An arginine projects from a helix at the edge of this binding site, beside strands that mix hydrophobic and charged side chains. The target is a PqqD family protein from an Anaerolineales bacterium, possibly one domain of it, and the binder is a nanobody.

Target sequence: MTSQLIPAPPAGVISRRLDNETILVSPDAGKIRVLNEVGSHIWQLINGQNNVAAIEAALTAHYNVAPEQVRQDVRAFLDDLTRRGLLEWQTVNTA

Starting nanobody: QVQLQESGGGLVQAGGSLRLSCAASGRTSSLRIVGWFRQAPGKEREFVAAIVLRNGFTYDADSVKGRFAISRDNAKNTVYLQMNSLKPEDTAVYYCAAVGSNRYEFSIDDLQYWGQGTQVTVSS

Predicted structure:
């Protein structure tokens, strides 16, 4: 189910990469989130074109970490961003 | 383990300026994000501005953008809010707030440290 959904930045979320970190600011200006290096890499893949499986595969290839650990960490990260209003989800046209 | 103390509030005429200070003490090396909120009587506390201490990123609320500027002096463990072109609607108690390095989000619902507040009153 989630492999058919694509995470994307919500309208109005501001992101700025500084060094190895990424700063996210929500539209209501009351939330500022700092992403570490791994979170910044995941965020770079959140461009409206990668489903969750693609993000997991890219991180597994990059960090040489067990795929199950990557899956768990990525999904927890995406769920957390969703709960905080810093992520939205789009439906894939899979016909 | 961190205490925040605001200073610099007071009475000022519209169009004037004030600089607020937020001095941090205790385990200040653990601080990550410091910012300002304000609360006018009968209104909810609202975000004003914040700074990420390590890299200097700042963000200002739309209502104060262009008039207020947040800055830091890490050697003194102090964050400043320069308030220019003040308006009567800026009248509020201003609170310094912060999160430490074990936190990555600065939001009103998740702040670890709050100061006691300093009153700013802008007369017409």
């Amino acid at each position: 189910m989630t492999s058919q959904l694509i995470p994307a930045p919500p309208a109005g979320v501001i992101s700025r990469r500084l060094d190895n970190e990424t700063i996210l600011v929500s539209p209501d200006a009351g939330k500022i989130r700092v992403l570490n290096e791994v979170g910044s890499h995941i965020w770079q893949l959140i461009n409206g074109q990668n489903n969750v499986a693609a993000i997991e595969a890219a991180l597994t290839a990059h960090y040489n970490v067990a795929p199950e650990q990557v899956r768990q960490d990525v999904r927890a990260f995406l769920d957390d961003l969703t709960r905080r209003g810093l992520l939205e989800w789009q439906t894939v046209n899979t016909a | 383990q961190v205490q925040l103390q605001e200073s610099g509030g007071g009475l000022v005429q519209a169009g004037g300026s004030l600089r607020l200070s937020c001095a941090a003490s205790g385990r200040t090396s653990s601080l990550r994000i410091v910012g300002w909120f304000r609360q006018a009587p009968g209104k909810e506390r609202e975000f004003v501005a914040a700074i990420v201490l390590r890299n200097g990123f700042t963000y200002d609320a739309d209502s104060v953008k262009g008039r207020f500027a947040i800055s830091r002096d890490n050697a003194k463990n102090t964050v400043y809010l320069q308030m220019n072109s003040l308006k009567p609607e800026d009248t509020a108690v201003y609170y310094c707030a912060a999160v430490g390095s074990n936190r990555y989000e600065f939001s009103i619902d998740d702040l670890q440290y709050w100061g006691q507040g300093t009153q700013v009153t802008v007369s017409s």

All structures and binding outcomes here are computed predictions, not measurements. Numbering is sequential along each chain rather than by an antibody scheme. Each mutant carries swaps in the binder and is compared with the incumbent, the best design so far.

The first mutant, E105L, replaces a CDR3 glutamate that forms salt bridges with the target's Arg33 and Arg84. The change is predicted to hurt binding. Leucine packs against both arginines and Leu35, but the pose shifts and CDR3 loses its backbone hydrogen bonds to the target's Ile32 and Val34. The charge pairing probably helps hold the loop in place.

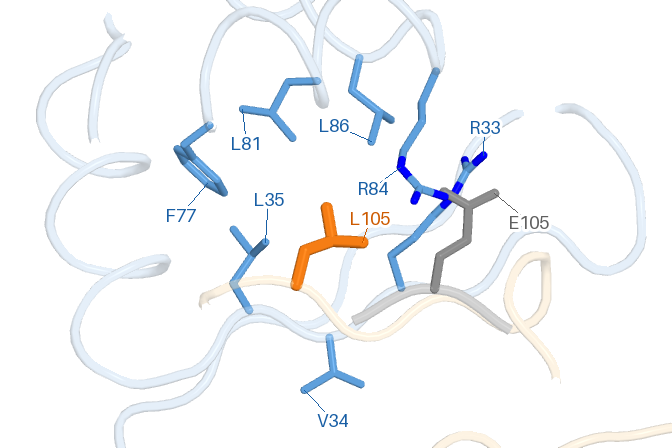
E105L near target Arg33, Leu35 and Arg84, with the old binder laid onto the new pose (old side chain gray, new orange, target blue). Each close-up shows one of several predicted models, with close polar atoms joined by dashes; the text goes by what most predictions agree on, which may be fewer bonds.

Y104R+E105L combines that leucine with a swap of the neighbouring tyrosine, whose backbone bonds to target Val34. With both, the modelled complex seems more loosely bound, and no reliable pose emerges. Since E105L is costly alone, the arginine cannot be singled out.

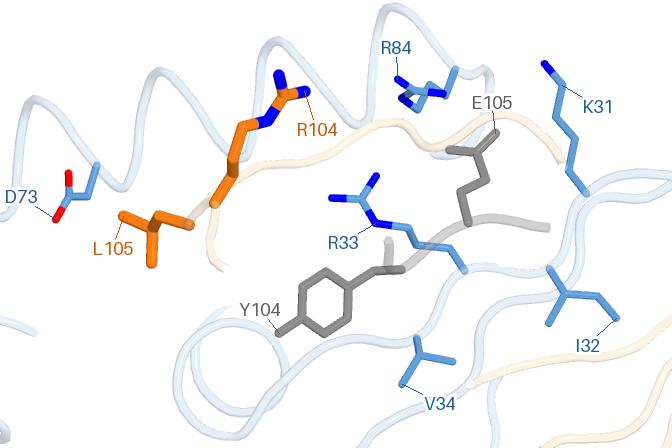
Y104R+E105L laid onto the earlier pose, near target Arg33, Val34 and Arg84.

R54K alters a CDR2 arginine salt-bridged to target Glu21. Carrying it, the predicted complex appears about as stable as the incumbent, which is retained. Lysine only grazes Glu21, suggesting that this bridge contributes little.

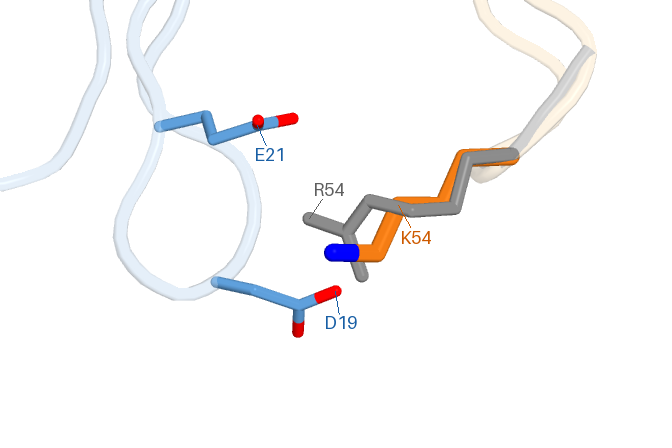
R54K beside target Asp19 and Glu21.

D110E lengthens a CDR3 aspartate that scarcely reaches target Arg84. The complex is expected to hold much as before, so the swap is not kept. Glutamate does form a salt bridge with Arg84, and the contacts do not explain why this brings no gain.

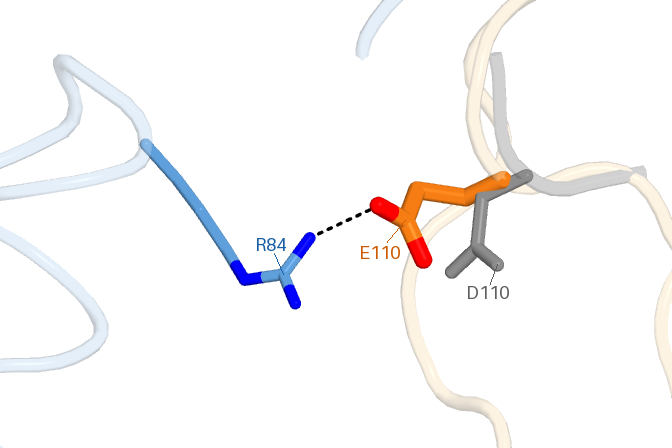
D110E beside target Arg84.

N55Y enlarges a CDR2 asparagine resting on target Leu18. The change is predicted to help binding, and this mutant becomes the incumbent. Tyrosine packs against Leu18, Asp19 and Glu21 and hydrogen-bonds to Glu21, while binder Val52 gains contact with target Ile23. A ring with a polar tip seems well matched to this partly hydrophobic, partly acidic patch.

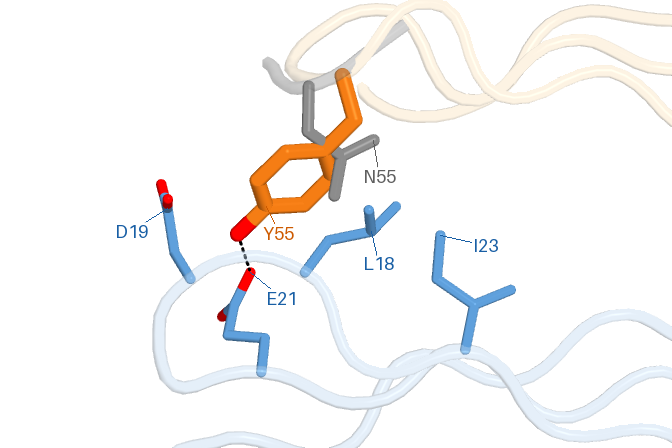
N55Y among target Leu18, Asp19, Glu21 and Ile23.

F57I+F106H replaces two phenylalanines. Phe57 in CDR2 covers the target's Arg16, Leu18, Ile23 and Val25, and Phe106 in CDR3 makes a backbone hydrogen bond with Ile32. With these swaps, the modelled complex seems far more loosely bound and has no dependable pose. Isoleucine covers less surface and histidine is more polar, so either could be responsible.

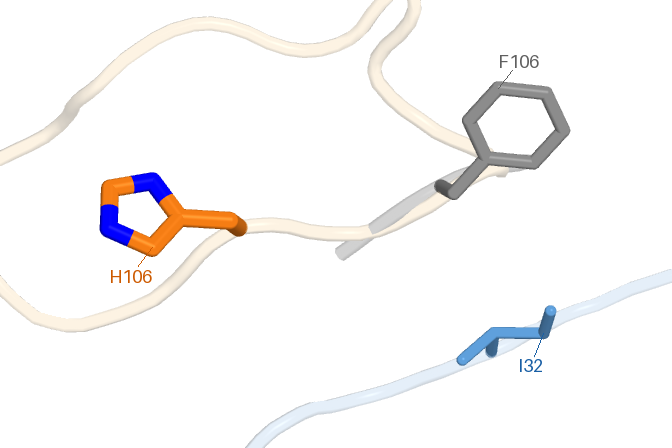
F106H laid onto the earlier pose, near target Ile32.

V52K+F106Y puts a charge on the CDR2 position touching target Ile23 and adds a hydroxyl to binder Phe106. The predicted complex appears much less stable than the incumbent, and the binder cannot be placed with confidence. Both swaps may bring polar groups where they are unwelcome, but their effects cannot be separated.

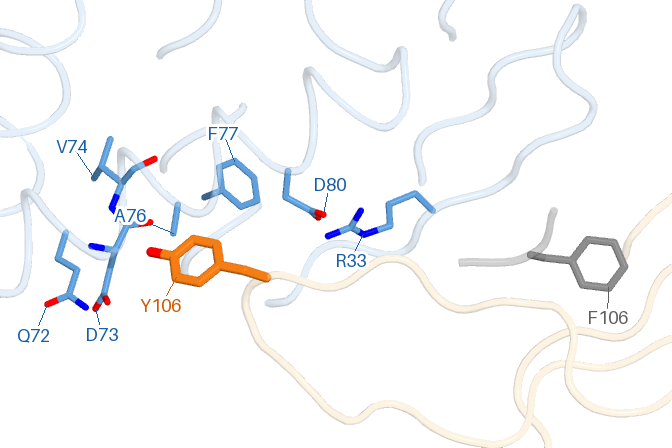
F106Y laid onto the earlier pose, with target Arg33, Phe77 and Asp80.

V52W+E105I enlarges the same valine on Ile23 and removes the glutamate, which now pairs with target Lys31 as well as Arg33 and Arg84. Owing to these swaps, the computed complex weakens sharply. Tryptophan reaches Glu21, Ile23 and Val34, and isoleucine packs much as leucine did. The pose shifts, however, costing contacts with target Ile14, Val25 and Pro27. Added bulk and lost salt bridges may both contribute.

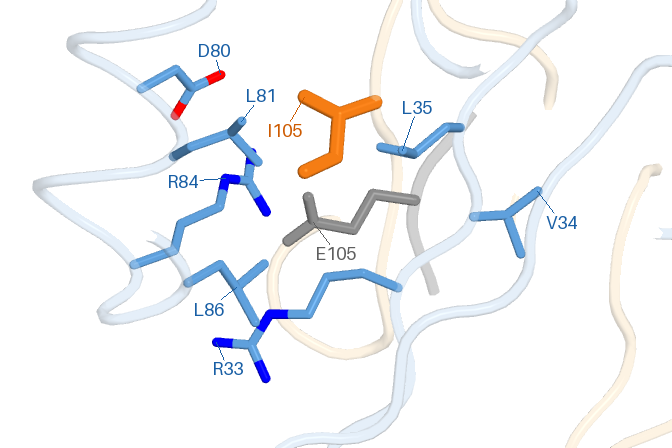
E105I near target Arg33, Leu35 and Arg84, with the old binder laid onto the new pose.

Y55W+E105G exchanges the tyrosine bonded to target Glu21 and strips away the glutamate's salt-bridging side chain. The change is predicted to hurt binding severely, and no trustworthy pose results. This fits a need for an acid at binder position 105 but leaves tryptophan's own effect unknown.

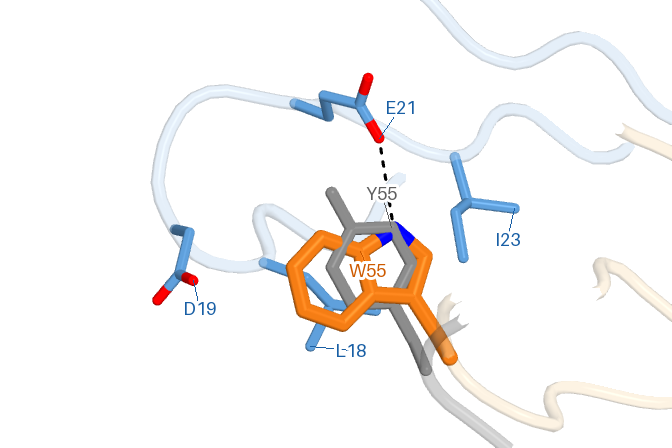
Y55W with target Leu18, Asp19, Glu21 and Ile23.

Y59V+Y104R replaces a CDR2 tyrosine lying on target Ile14, Val25 and Pro27, and the CDR3 tyrosine that packs and backbone-bonds with Val34. With this pair, the modelled complex seems more tightly bound, and both swaps are carried forward. Valine gives up Ile14 but reaches target Ile32, as binder Ile33 and Phe106 now do too, and arginine keeps the backbone bond. Closer packing around Ile32 may explain the gain, though neither swap is tested alone.

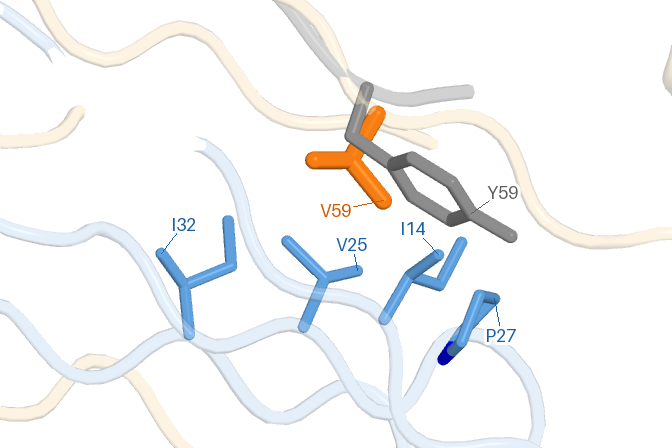
Y59V among target Ile14, Val25, Pro27 and Ile32.

I33M+E105D changes a CDR1 isoleucine touching target Ile32 and shortens the glutamate paired with target Arg33 and Arg84. Carrying both, the predicted complex appears more stable than the incumbent and replaces it. Methionine spans Ile32 and Val34, while aspartate keeps both salt bridges despite lying near target Asp80. Binder Arg104 adds a hydrogen bond to the Val34 backbone and packs on Val34 and Asn36, although Arg54 loses its bridge to Glu21. The pair probably seats the binder more snugly against the strand.

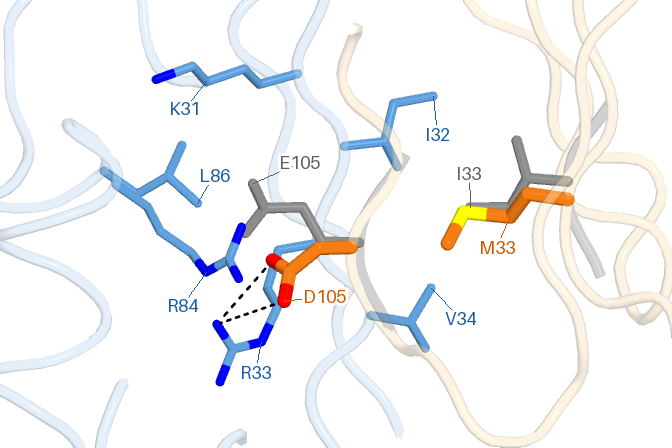
I33M+E105D with target Ile32, Arg33, Val34 and Arg84.

Y55R+D105E replaces the tyrosine on target Leu18, Asp19 and Glu21 and restores the longer acid opposite the two arginines. Owing to these swaps, the computed complex weakens greatly, with no credible pose. Glutamate served in earlier incumbents, so suspicion falls on Arg55, whose charge may be a poor substitute for the ring's packing.

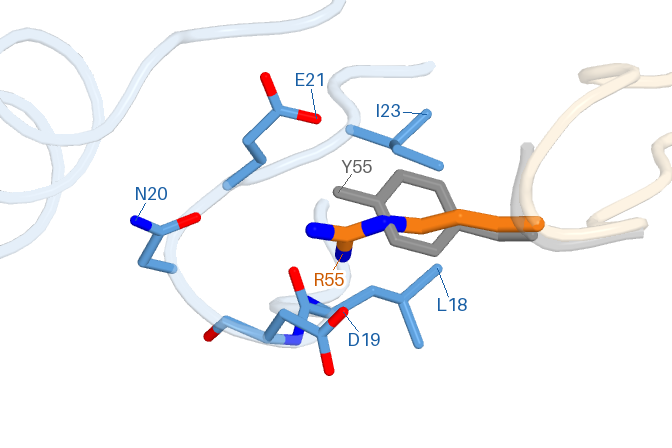
Y55R laid onto the earlier pose, near target Leu18, Asp19 and Glu21.

A50F+R54H changes two CDR2 residues with only marginal contacts, alanine with target Ile32 and arginine with Asp19 and Glu21. The change is predicted to hurt binding badly. Phenylalanine packs on Val25 and Ile32, histidine finds no steady partner, and binder Arg104 loses its added bond to the Val34 backbone. The new ring may crowd the interface, though the contacts do not settle this.

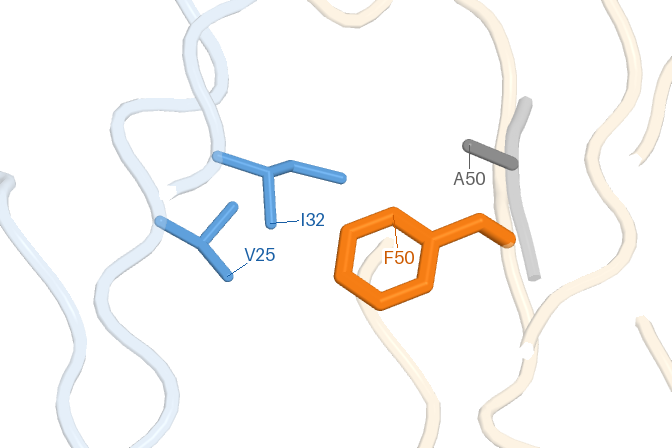
A50F against target Val25 and Ile32.

R32K+F106L alters a binder CDR1 arginine that brushes target Val34, and the phenylalanine that packs and backbone-bonds with target Ile32. With these, the modelled complex seems far more loosely bound. Lysine packs on Val34, while leucine keeps the backbone bond but loses the packing. Binder Arg104 also loses side-chain contacts with Val34 and a salt bridge it makes to Glu21 in the incumbent, which Arg54 takes over. The missing ring is a plausible cause, though not an isolated one.

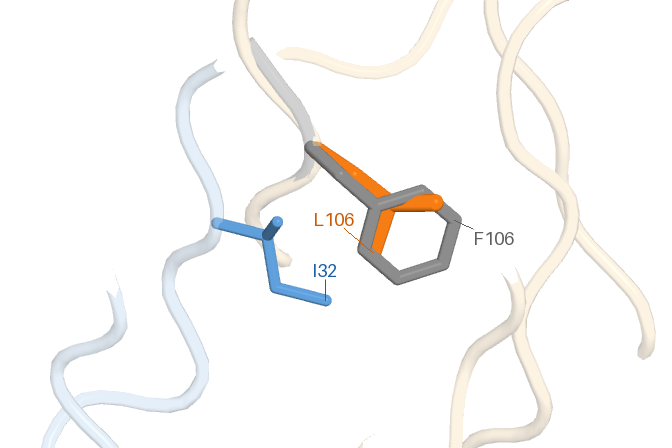
F106L beside target Ile32.

Y55N+R104L removes both binder side chains that bond to target Glu21, one also covering Leu18 and Asp19, the other Val34 and Asn36. The predicted complex appears much less stable than the incumbent. Asparagine merely skims its patch, and leucine keeps only the backbone bond to Val34. The reversion probably undoes tyrosine's earlier gain, and losing the arginine may compound it.

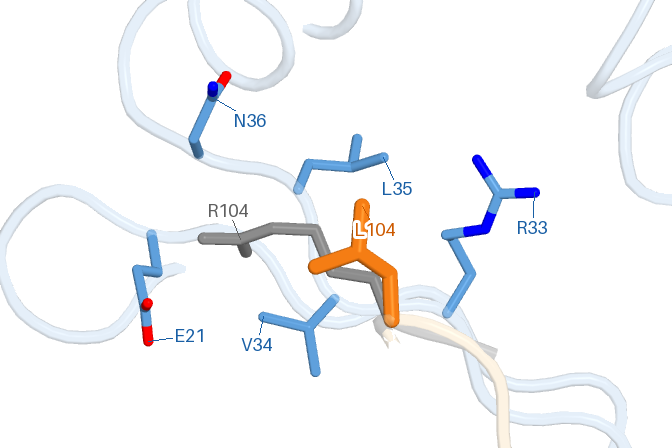
R104L near target Glu21, Val34 and Asn36.

F106H, on its own, replaces the ring packed against target Ile32. Owing to this swap, the computed complex weakens sharply. The pose shifts, histidine loses both the packing and the backbone bond and only brushes Val34 and Asn36, and binder Arg104 parts from Glu21. A nonpolar ring here seems to anchor CDR3, consistent with the poor showing of every mutant that replaces it.

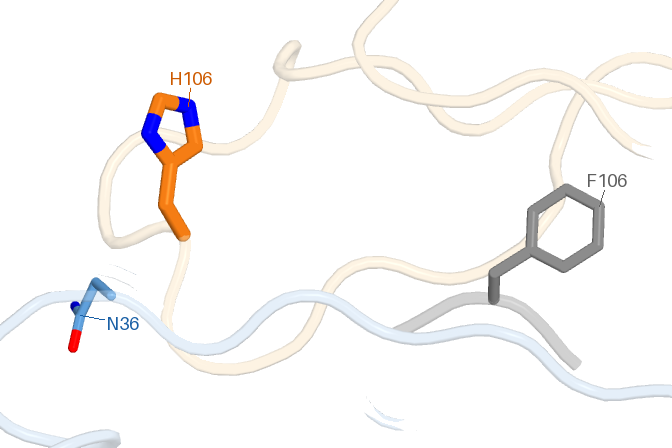
F106H near target Asn36, with the old binder laid onto the new pose.

The best design overall carries I33M+N55Y+Y59V+Y104R+E105D. It is predicted to bind far better than the starting nanobody, and its interface is modelled with confidence.

Final nanobody: QVQLQESGGGLVQAGGSLRLSCAASGRTSSLRMVGWFRQAPGKEREFVAAIVLRYGFTVDADSVKGRFAISRDNAKNTVYLQMNSLKPEDTAVYYCAAVGSNRRDFSIDDLQYWGQGTQVTVSS

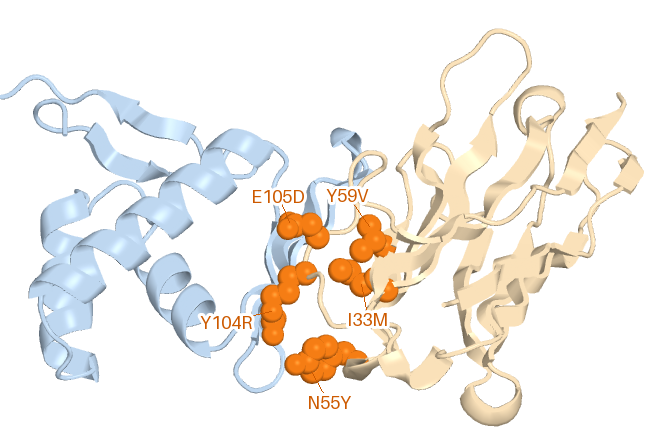
The final complex, with the target pale blue, the binder pale orange and side chains that differ from the start as orange spheres.

Against this target, the predictions favor a CDR3 whose backbone pairs with the strand at Ile32 and Val34. In that loop they favor phenylalanine at 106, an acid at 105 facing target Arg33 and Arg84, and, in the best design, an arginine at 104 reaching Glu21. In CDR2 they favor tyrosine at 55, over target Leu18 and Glu21, with Phe57 and Val52 retained on the surface around Ile23. Binder Met33 and Val59 complete the packing on target Ile32, although each arrived with a partner swap.

The predictions argue most directly against leucine at binder position 105 and histidine at 106. Paired swaps also caution against other uncharged residues at 105, bulk at 50 or 52, charge at 52 or 55, and any replacement of the two phenylalanines. Gaining or losing a single peripheral salt bridge, as at 110 or 54, is expected to matter little.